# Reading an antibody interface, mutant by mutant

The target is a helix-turn-helix transcriptional regulator from an unclassified Methylobacterium.

Target sequence: MITPAQCRAARALLDWSREQLATAARIGLRTLVDFERGARDPHHATLEAIERALGEAGVTTDLSKGNGLGVRLIGVDPALQEHVE

Starting antibody Fv, with heavy and light chains each numbered sequentially: VH: EVQLQESGPSLVKPSQTLSLTCSVTGDSVSDHSWSWIRKFPGNKLEYMGYIDDEGSTNYHPSLKSRISITRDTSKNQYYLQLNSVTTEDTATYYCARLVGGYWGQGTSVTVSS VL: DIVLTQSPATLSVTPGDSVSLSCRASQSIGRILHWYQQKSHESPRLLIKYVTELESGIPSRFSGSGSGTDFTLSINSVETEDFGMYFCQQDRKKPWTFGGGTKLEIK

Modelled complex:
Amino acid sequence: MITPAQCRAARALLDWSREQLATAARIGLRTLVDFERGARDPHHATLEAIERALGEAGVTTDLSKGNGLGVRLIGVDPALQEHVE
Amino acid sequence: EVQLQESGPSLVKPSQTLSLTCSVTGDSVSDHSWSWIRKFPGNKLEYMGYIDDEGSTNYHPSLKSRISITRDTSKNQYYLQLNSVTTEDTATYYCARLVGGYWGQGTSVTVSS
Amino acid sequence: DIVLTQSPATLSVTPGDSVSLSCRASQSIGRILHWYQQKSHESPRLLIKYVTELESGIPSRFSGSGSGTDFTLSINSVETEDFGMYFCQQDRKKPWTFGGGTKLEIK
């Protein structure tokens, strides 16, 4: 499941505001803000919505093989590749 | 119901500063990102910038040297300041909360000597 | 900057016709594209977000499709209140940009 740090990193890769992600995930802005601050663990459905929205935008938190926590671009979307830097 | 309303001068002289106010009702300025957009003669829309829920700003690069967006959460307003205007800044100016598609009525600003 | 090119510039139709309006991006924006309607003397009205999601209160005769660089707004059976300007807008990559618009007018 996505962590607050992964969420902030994923938004940075996309160059998205908190409100852009909240809107794409169909969750409240305050819900996302509280999650990113580590104020409370959200419902599993909220975490799934965030991961789905990020995945549709080309970012995944699934690092397979049990590695540490990170995020990566998926697919070959040239716009996303420019944001890594 | 969320409503936005622009206010400010309709005529500004070249080299002066354009200052506009957006008054927000039905929502809190501290709870969203708030944008300024303008429409030039000829129907071209330009996204000017926003102020986010934490007060941080993002500006169109071509305007960055002369634009400022600020807010006053106690008055539930946010503001546009555009310095050193020219006749090319003549446009209809809109404030907007893009999430949810809320726009003000727009205010026509002419820059002329 | 990402340029959004809308075509045609003007589309003249009779009420009841079905139409498609094109928006092409100069580079891929995934699905981060939105459609607005603006009638004379009114503010822009959000119709569709994220290519396909109708905003609340928007009639189902409006639909959107596409991804990457090619996007379409479709209006099934145009009604008289649908005449006006239509703009696409992207907020995938800053600066955020609008298309030049398509004017939908009565034939």
């Amino acid at each position: 499941m996505i962590t607050p740090a992964q969420c902030r990193a994923a938004r940075a890769l996309l160059d998205w505001s908190r409100e852009q992600l909240a809107t794409a995930a169909r969750i409240g802005l305050r819900t996302l803000v509280d999650f990113e601050r580590g104020a409370r663990d959200p419902h599993h459905a909220t975490l799934e919505a965030i991961e789905r929205a990020l995945g549709e935008a080309g970012v995944t938190t699934d690092l397979s093989k049990g590695n540490g926590l990170g995020v990566r671009l998926i697919g070959v979307d040239p716009a996303l590749q420019e944001h890594v830097e | 119901e969320v409503q936005l309303q622009e206010s400010g001068p309709s005529l500004v002289k070249p080299s002066q500063t354009l200052s506009l106010t957006c008054s927000v009702t039905g929502d809190s300025v501290s709870d969203h990102s708030w944008s300024w957009i303008r429409k030039f003669p000829g129907n071209k829309l330009e996204y000017m910038g926003y102020i986010d829920d934490e007060g941080s700003t993002n500006y169109h690069p071509s305007l960055k040297s002369r634009i400022s967006i600020t807010r006053d959460t106690s008055k539930n307003q946010y503001y546009l300041q555009l310095n050193s205007v020219t006749t090319e800044d003549t446009a209809t100016y809109y404030c907007a909360r893009l999430v949810g598609g809320y726009w003000g009525q727009g205010t026509s600003v002419t820059v002329s000597s | 900057d990402i340029v959004l090119t809308q075509s045609p510039a003007t589309l003249s139709v009779t009420p009841g016709d079905s139409v498609s309006l094109s928006c092409r991006a100069s580079q891929s924006i995934g699905r981060i594209l939105h459609w607005y309607q603006q009638k004379s003397h009114e503010s822009p009205r959000l119709l569709i977000k994220y290519v396909t999601e109708l905003e609340s209160g928007i009639p189902s005769r409006f639909s959107g499709s596409g991804s990457g660089t090619d996007f379409t707004l479709s209006i099934n059976s145009v009604e008289t209140e649908d005449f006006g300007m239509y703009f696409c807008q992207q907020d995938r990559k800053k600066p955020w940009t609008f298309g030049g618009g398509t004017k939908l007018e009565i034939k």

All structures and binding effects here come from prediction, not from laboratory measurement.

## 1. Heavy H32D

Q: Does heavy H32D sacrifice predicted binding strength?

A: Yes, a great deal. Heavy H32, in CDR-H1, hydrogen-bonds to target E19 and rests against it. The mutant has no reliable pose to inspect. Plausibly, this starting interface cannot absorb replacing a glutamate's partner with another acid.

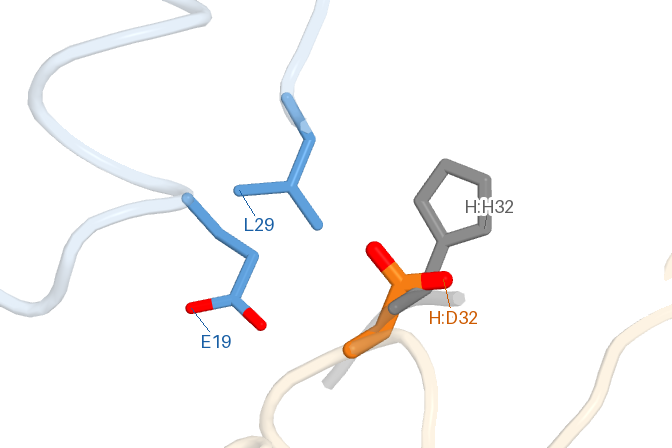
Heavy H32D near target E19 and L29, with the old side chain gray, the new one orange and target residues blue. These views use one predicted model apiece and draw its polar contacts as dashes; a bond that most other predictions lack is treated as absent in the text.

## 2. Light R92N

Q: Does light R92N do anything to predicted binding at all?

A: Yes, it weakens it sharply. Light R92, in CDR-L3, hydrogen-bonds to the backbone of target L14 and lies against target L80. The mutant's placement is uncertain, but asparagine is probably too short to do both jobs.

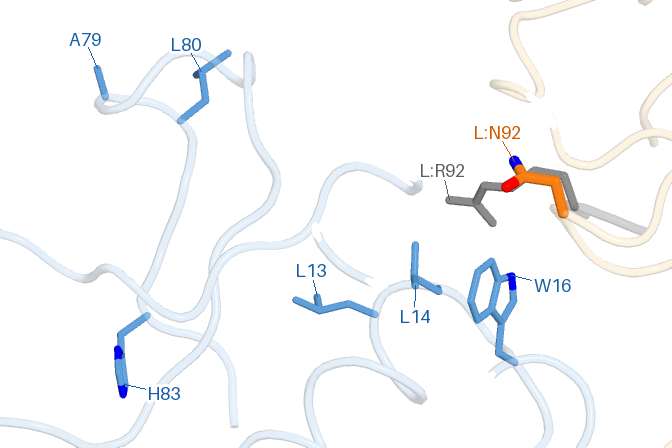
Light R92N with target L13, L14, W16 and L80.

## 3. Heavy L98Y

Q: Suppose heavy L98Y were present. Would we expect a poorer binder?

A: No, a better one. The leucine, in CDR-H3, makes no lasting contact, whereas tyrosine lies against target E19, Q20 and T23. Its broad ring seems to fill unused space along this helix. Light Y50 gains a hydrogen bond to the backbone of target A24, while heavy V99 leaves target E19 and light R92 leaves target L80. This mutant becomes the parent sequence.

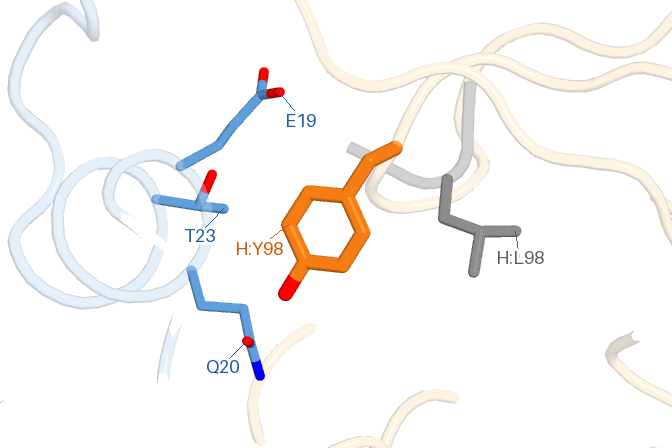
Heavy L98Y with target E19, Q20 and T23.

## 4. Heavy Y50R

Q: Does heavy Y50R compromise predicted recognition of the target?

A: Yes, severely. Heavy Y50, in CDR-H2, only grazes target S17 and Q20, so there is little contact to lose. No dependable pose emerges, but arginine may introduce a charge that these neutral neighbors cannot balance.

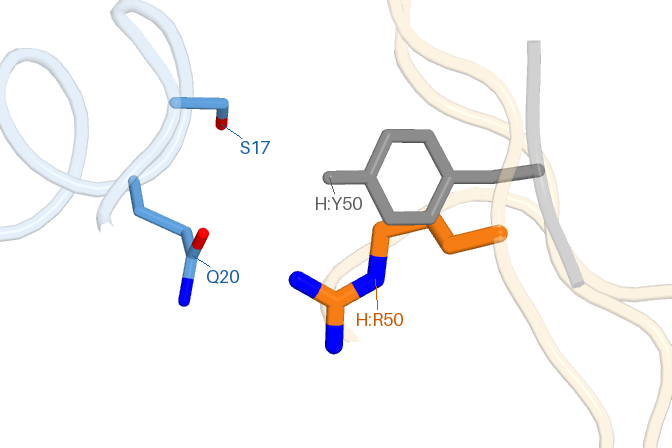
Heavy Y50R with target S17 and Q20.

## 5. Heavy Y98F

Q: Should heavy Y98F be considered a predicted downgrade from the parent sequence?

A: No, essentially a lateral move. Phenylalanine keeps the packing against target E19 and Q20, giving up only T23. The ring apparently matters more than the hydroxyl. The parent sequence keeps tyrosine.

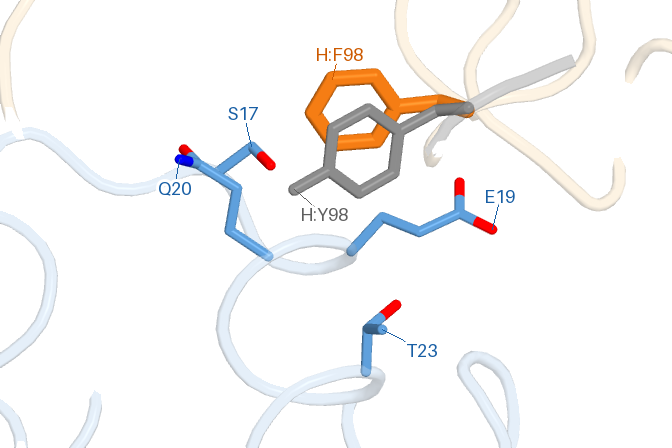
Heavy Y98F with target E19, Q20 and T23.

## 6. Light W96T

Q: Up, down, or flat: modelled binding after light W96T?

A: Flat. The tryptophan, in CDR-L3, leans on target Q20, while threonine makes no persistent contact. Light K94 also loses its packing and salt bridge with target D15. However, light D91 and K94 each gain a hydrogen bond to target Q20, which may compensate. The change is not kept.

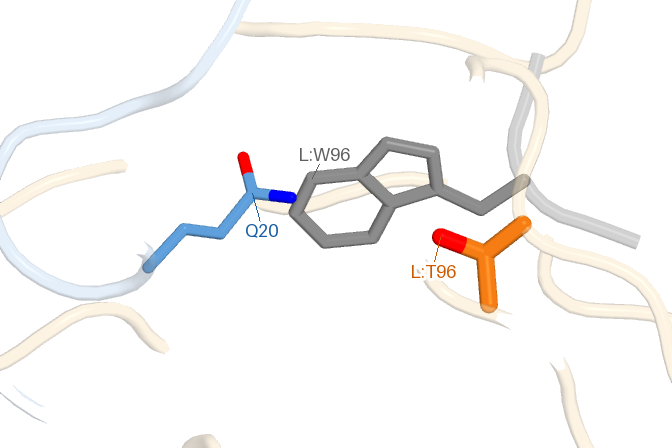
Light W96T with target Q20.

## 7. Heavy S30T

Q: Does heavy S30T cost any predicted binding strength?

A: No, strength is preserved. Neither residue at this CDR-H1 position holds a contact with the target, so the extra methyl group has little to act on. A backbone hydrogen bond appears between light R92 and target W16, without evident benefit. Serine stays.

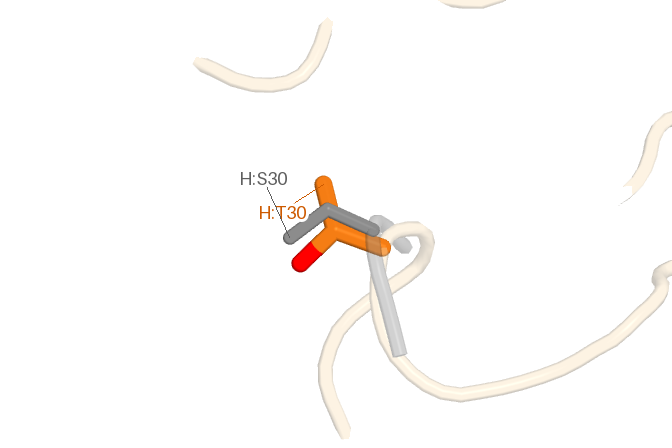
Heavy S30T, with no target residue close enough to draw.

## 8. Heavy Y98R

Q: Does heavy Y98R affect computed binding at all?

A: Yes, it weakens it greatly. We might imagine arginine pairing with target E19, but the model finds no convincing pose. Since tyrosine and phenylalanine both serve here, the surface of target E19 and Q20 probably suits a flat, uncharged ring better than a flexible cation.

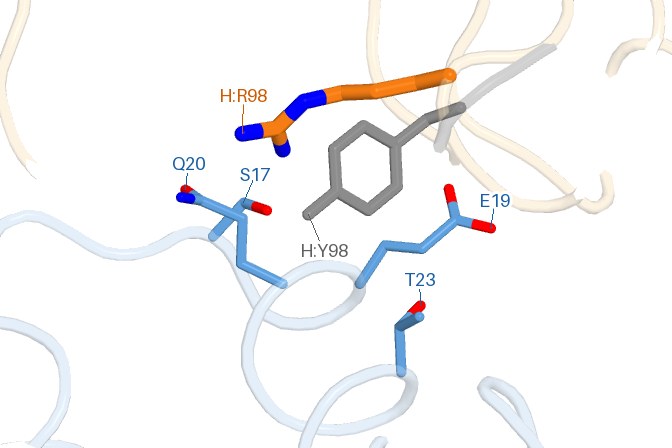
Heavy Y98R, laid onto the parent sequence's pose, with target E19, Q20 and T23.

## 9. Heavy V99M

Q: Suppose we make heavy V99M. Does the antibody become a poorer binder in the model?

A: No, a better one. Both residues at this CDR-H3 position touch target T23, and light R92 gains a backbone hydrogen bond to target W16. That bond also appeared with heavy S30T, so the contacts do not really explain the gain. Flexible methionine may simply fit more comfortably than branched valine. It joins heavy Y98 in the parent sequence.

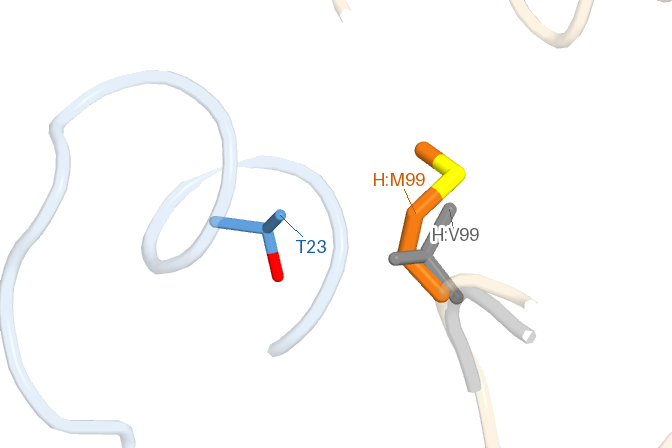
Heavy V99M with target T23.

## 10. Light E55V

Q: Is light E55V expected to compromise recognition?

A: No, recognition is essentially unaffected. This CDR-L2 position has no sustained target contact with either side chain, which presumably explains why removing the charge matters so little. Glutamate is retained.

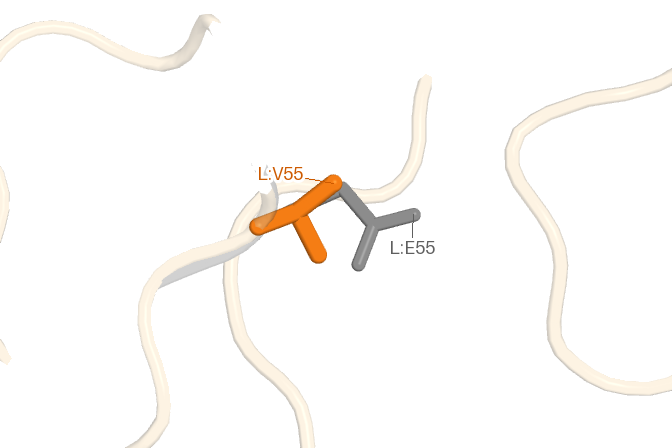
Light E55V, with no target residue within drawing range.

## 11. Light G30W

Q: Would the light G30W mutant be a predicted downgrade from the parent sequence?

A: No, an upgrade. Glycine at this CDR-L1 position offers the target no regular contact. Tryptophan spreads across target E56, A57 and G58 at the end of a helix, and across loop residues I74, V76, D77 and P78. Its large ring appears well suited to this mostly nonpolar patch.

Its neighbors engage too. Light S28 hydrogen-bonds to target D77, and light R31 settles against target E56, forming a backbone-to-backbone hydrogen bond. The change enters the parent sequence.

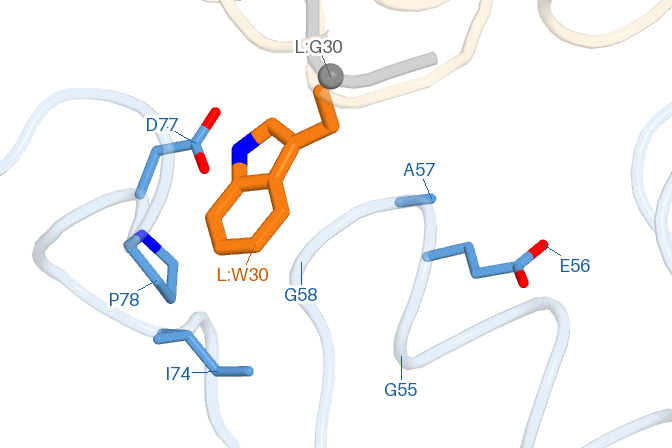
Light G30W with target E56, A57, G58, I74, D77 and P78.

## 12. Light D91N

Q: Up, down, or flat: predicted binding after light D91N?

A: Down, a long way. Light D91, in CDR-L3, hydrogen-bonds to target Q20 through both backbone and side chain. Asparagine keeps only the backbone bond. Three other hydrogen bonds disappear: light R31 to target E56, light Y50 to target A24, and light R92 to target W16. Despite the similar shapes, the carboxylate seems to steady the light chain's position in a way the amide cannot.

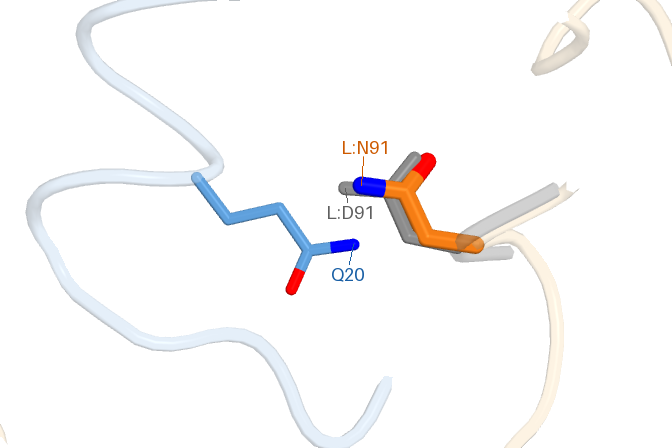
Light D91N with target Q20.

## 13. Light W30L

Q: Does light W30L sacrifice modelled binding strength?

A: Yes, strength falls. Leucine reaches only target A57 out of the whole patch that tryptophan covers. Light S28 loses its hold on target D77, and light R31 loses its backbone bond to target E56. Being hydrophobic is apparently not enough without the breadth of the ring, so tryptophan remains.

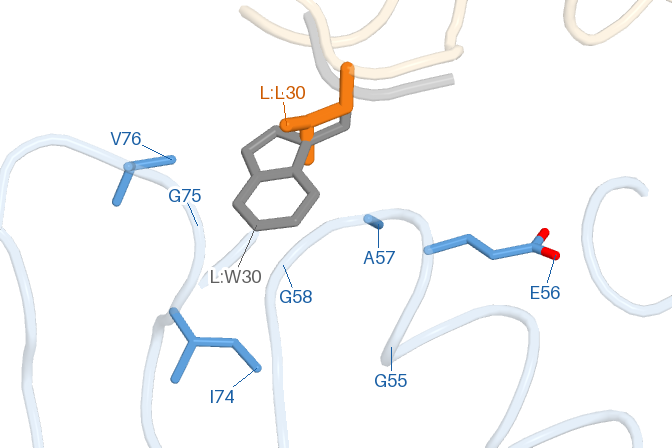
Light W30L with target E56, A57, G58, I74 and V76.

## 14. Light D91T

Q: Does light D91T do anything to binding in the prediction?

A: Yes, it weakens it. Threonine merely brushes target W16 and Q20, and both hydrogen bonds to Q20 are gone. Light R31 leaves target E56 and light I32 leaves target W16, although light W30 gains a backbone hydrogen bond to target D77. Two neutral replacements now point to the value of the carboxylate, though it is unclear why threonine costs less than asparagine.

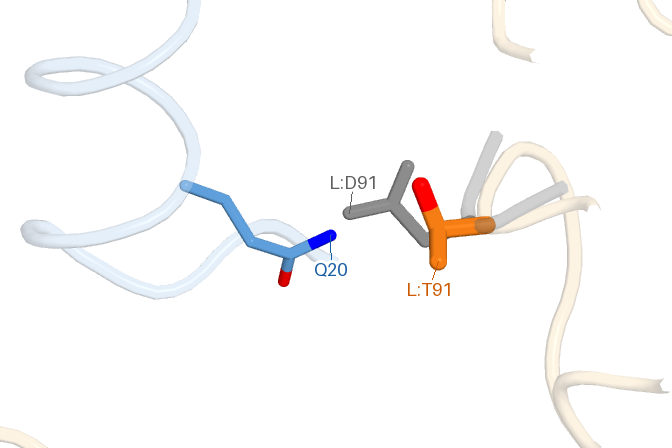
Light D91T with target Q20.

## 15. Heavy H32D

Q: Suppose heavy H32D were made in the current parent sequence. Would we expect a poorer binder?

A: No, one about as good as before. Aspartate gives up histidine's hydrogen bond and packing with target E19, hardly reaching E19 or L29. The backbone bond to target E19 passes from heavy S33 to heavy D53, and heavy D52 and D53 now sit near that like charge.

The same change was very costly in the first mutant. Perhaps the three changes adopted since then together provide enough support to absorb it. Histidine stays.

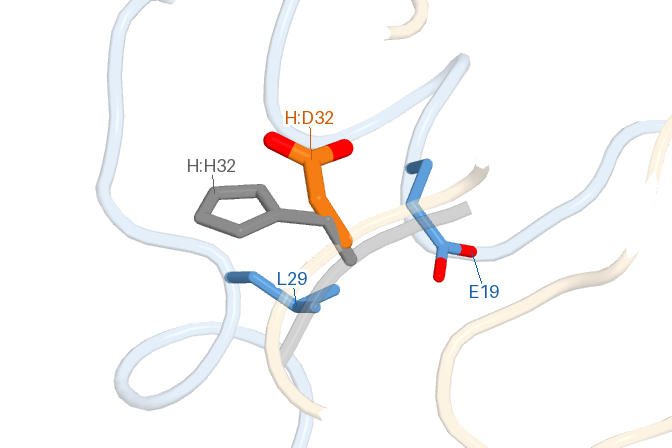
Heavy H32D in the later parent sequence, with target E19 and L29.

## 16. Heavy Y50M

Q: Does heavy Y50M compromise modelled recognition of the target?

A: No, recognition improves. Methionine packs against target Q20, which tyrosine only skims. New hydrogen bonds join heavy S33 to target S17, heavy N58 to the backbone of target D15, and the light D91 backbone to target W16 in place of Q20. Packing is lost between heavy E54 and target R18, and between light W30 and target E56.

A slimmer, pliable side chain may let the surfaces settle closer, without the charge that arginine brings. This change is kept.

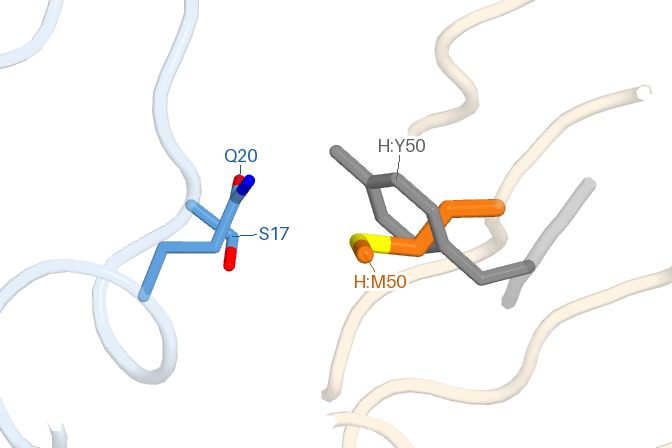
Heavy Y50M with target S17 and Q20.

## What this target wants from a binder

The best design combines heavy Y50M+L98Y+V99M with light G30W. It is predicted to bind far better than the starting antibody, and its interface is modelled with confidence.

Final sequence: VH: EVQLQESGPSLVKPSQTLSLTCSVTGDSVSDHSWSWIRKFPGNKLEYMGMIDDEGSTNYHPSLKSRISITRDTSKNQYYLQLNSVTTEDTATYYCARYMGGYWGQGTSVTVSS VL: DIVLTQSPATLSVTPGDSVSLSCRASQSIWRILHWYQQKSHESPRLLIKYVTELESGIPSRFSGSGSGTDFTLSINSVETEDFGMYFCQQDRKKPWTFGGGTKLEIK

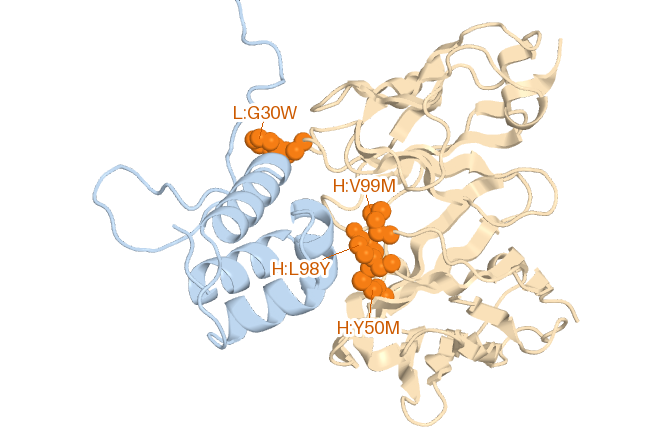
The final complex, with the target pale blue, the binder pale orange and the changed side chains as orange spheres.

Along the helix carrying target E19, Q20 and T23, the predictions favor uncharged packing: an aromatic ring at heavy 98 and methionines at heavy 50 and 99. On the patch spanning target A57, G58 and the I74–P78 loop, they favor a broad tryptophan at light 30.

They also favor keeping aspartate at light 91 for target Q20, and arginine at light 92, which ends up against target L14 and A57. Heavy H32 and S33 hydrogen-bond to target E19. Salt bridges join heavy E54 to target R18 and light E53 to target R26, though neither position is varied here. Heavy 30, light 55 and light 96 each tolerate the one change tried.

The predictions argue against arginine at heavy 50 or 98, asparagine or threonine at light 91, asparagine at light 92, and shrinking light W30. Aspartate at heavy 32 is a risk whose cost depends on the rest of the antibody.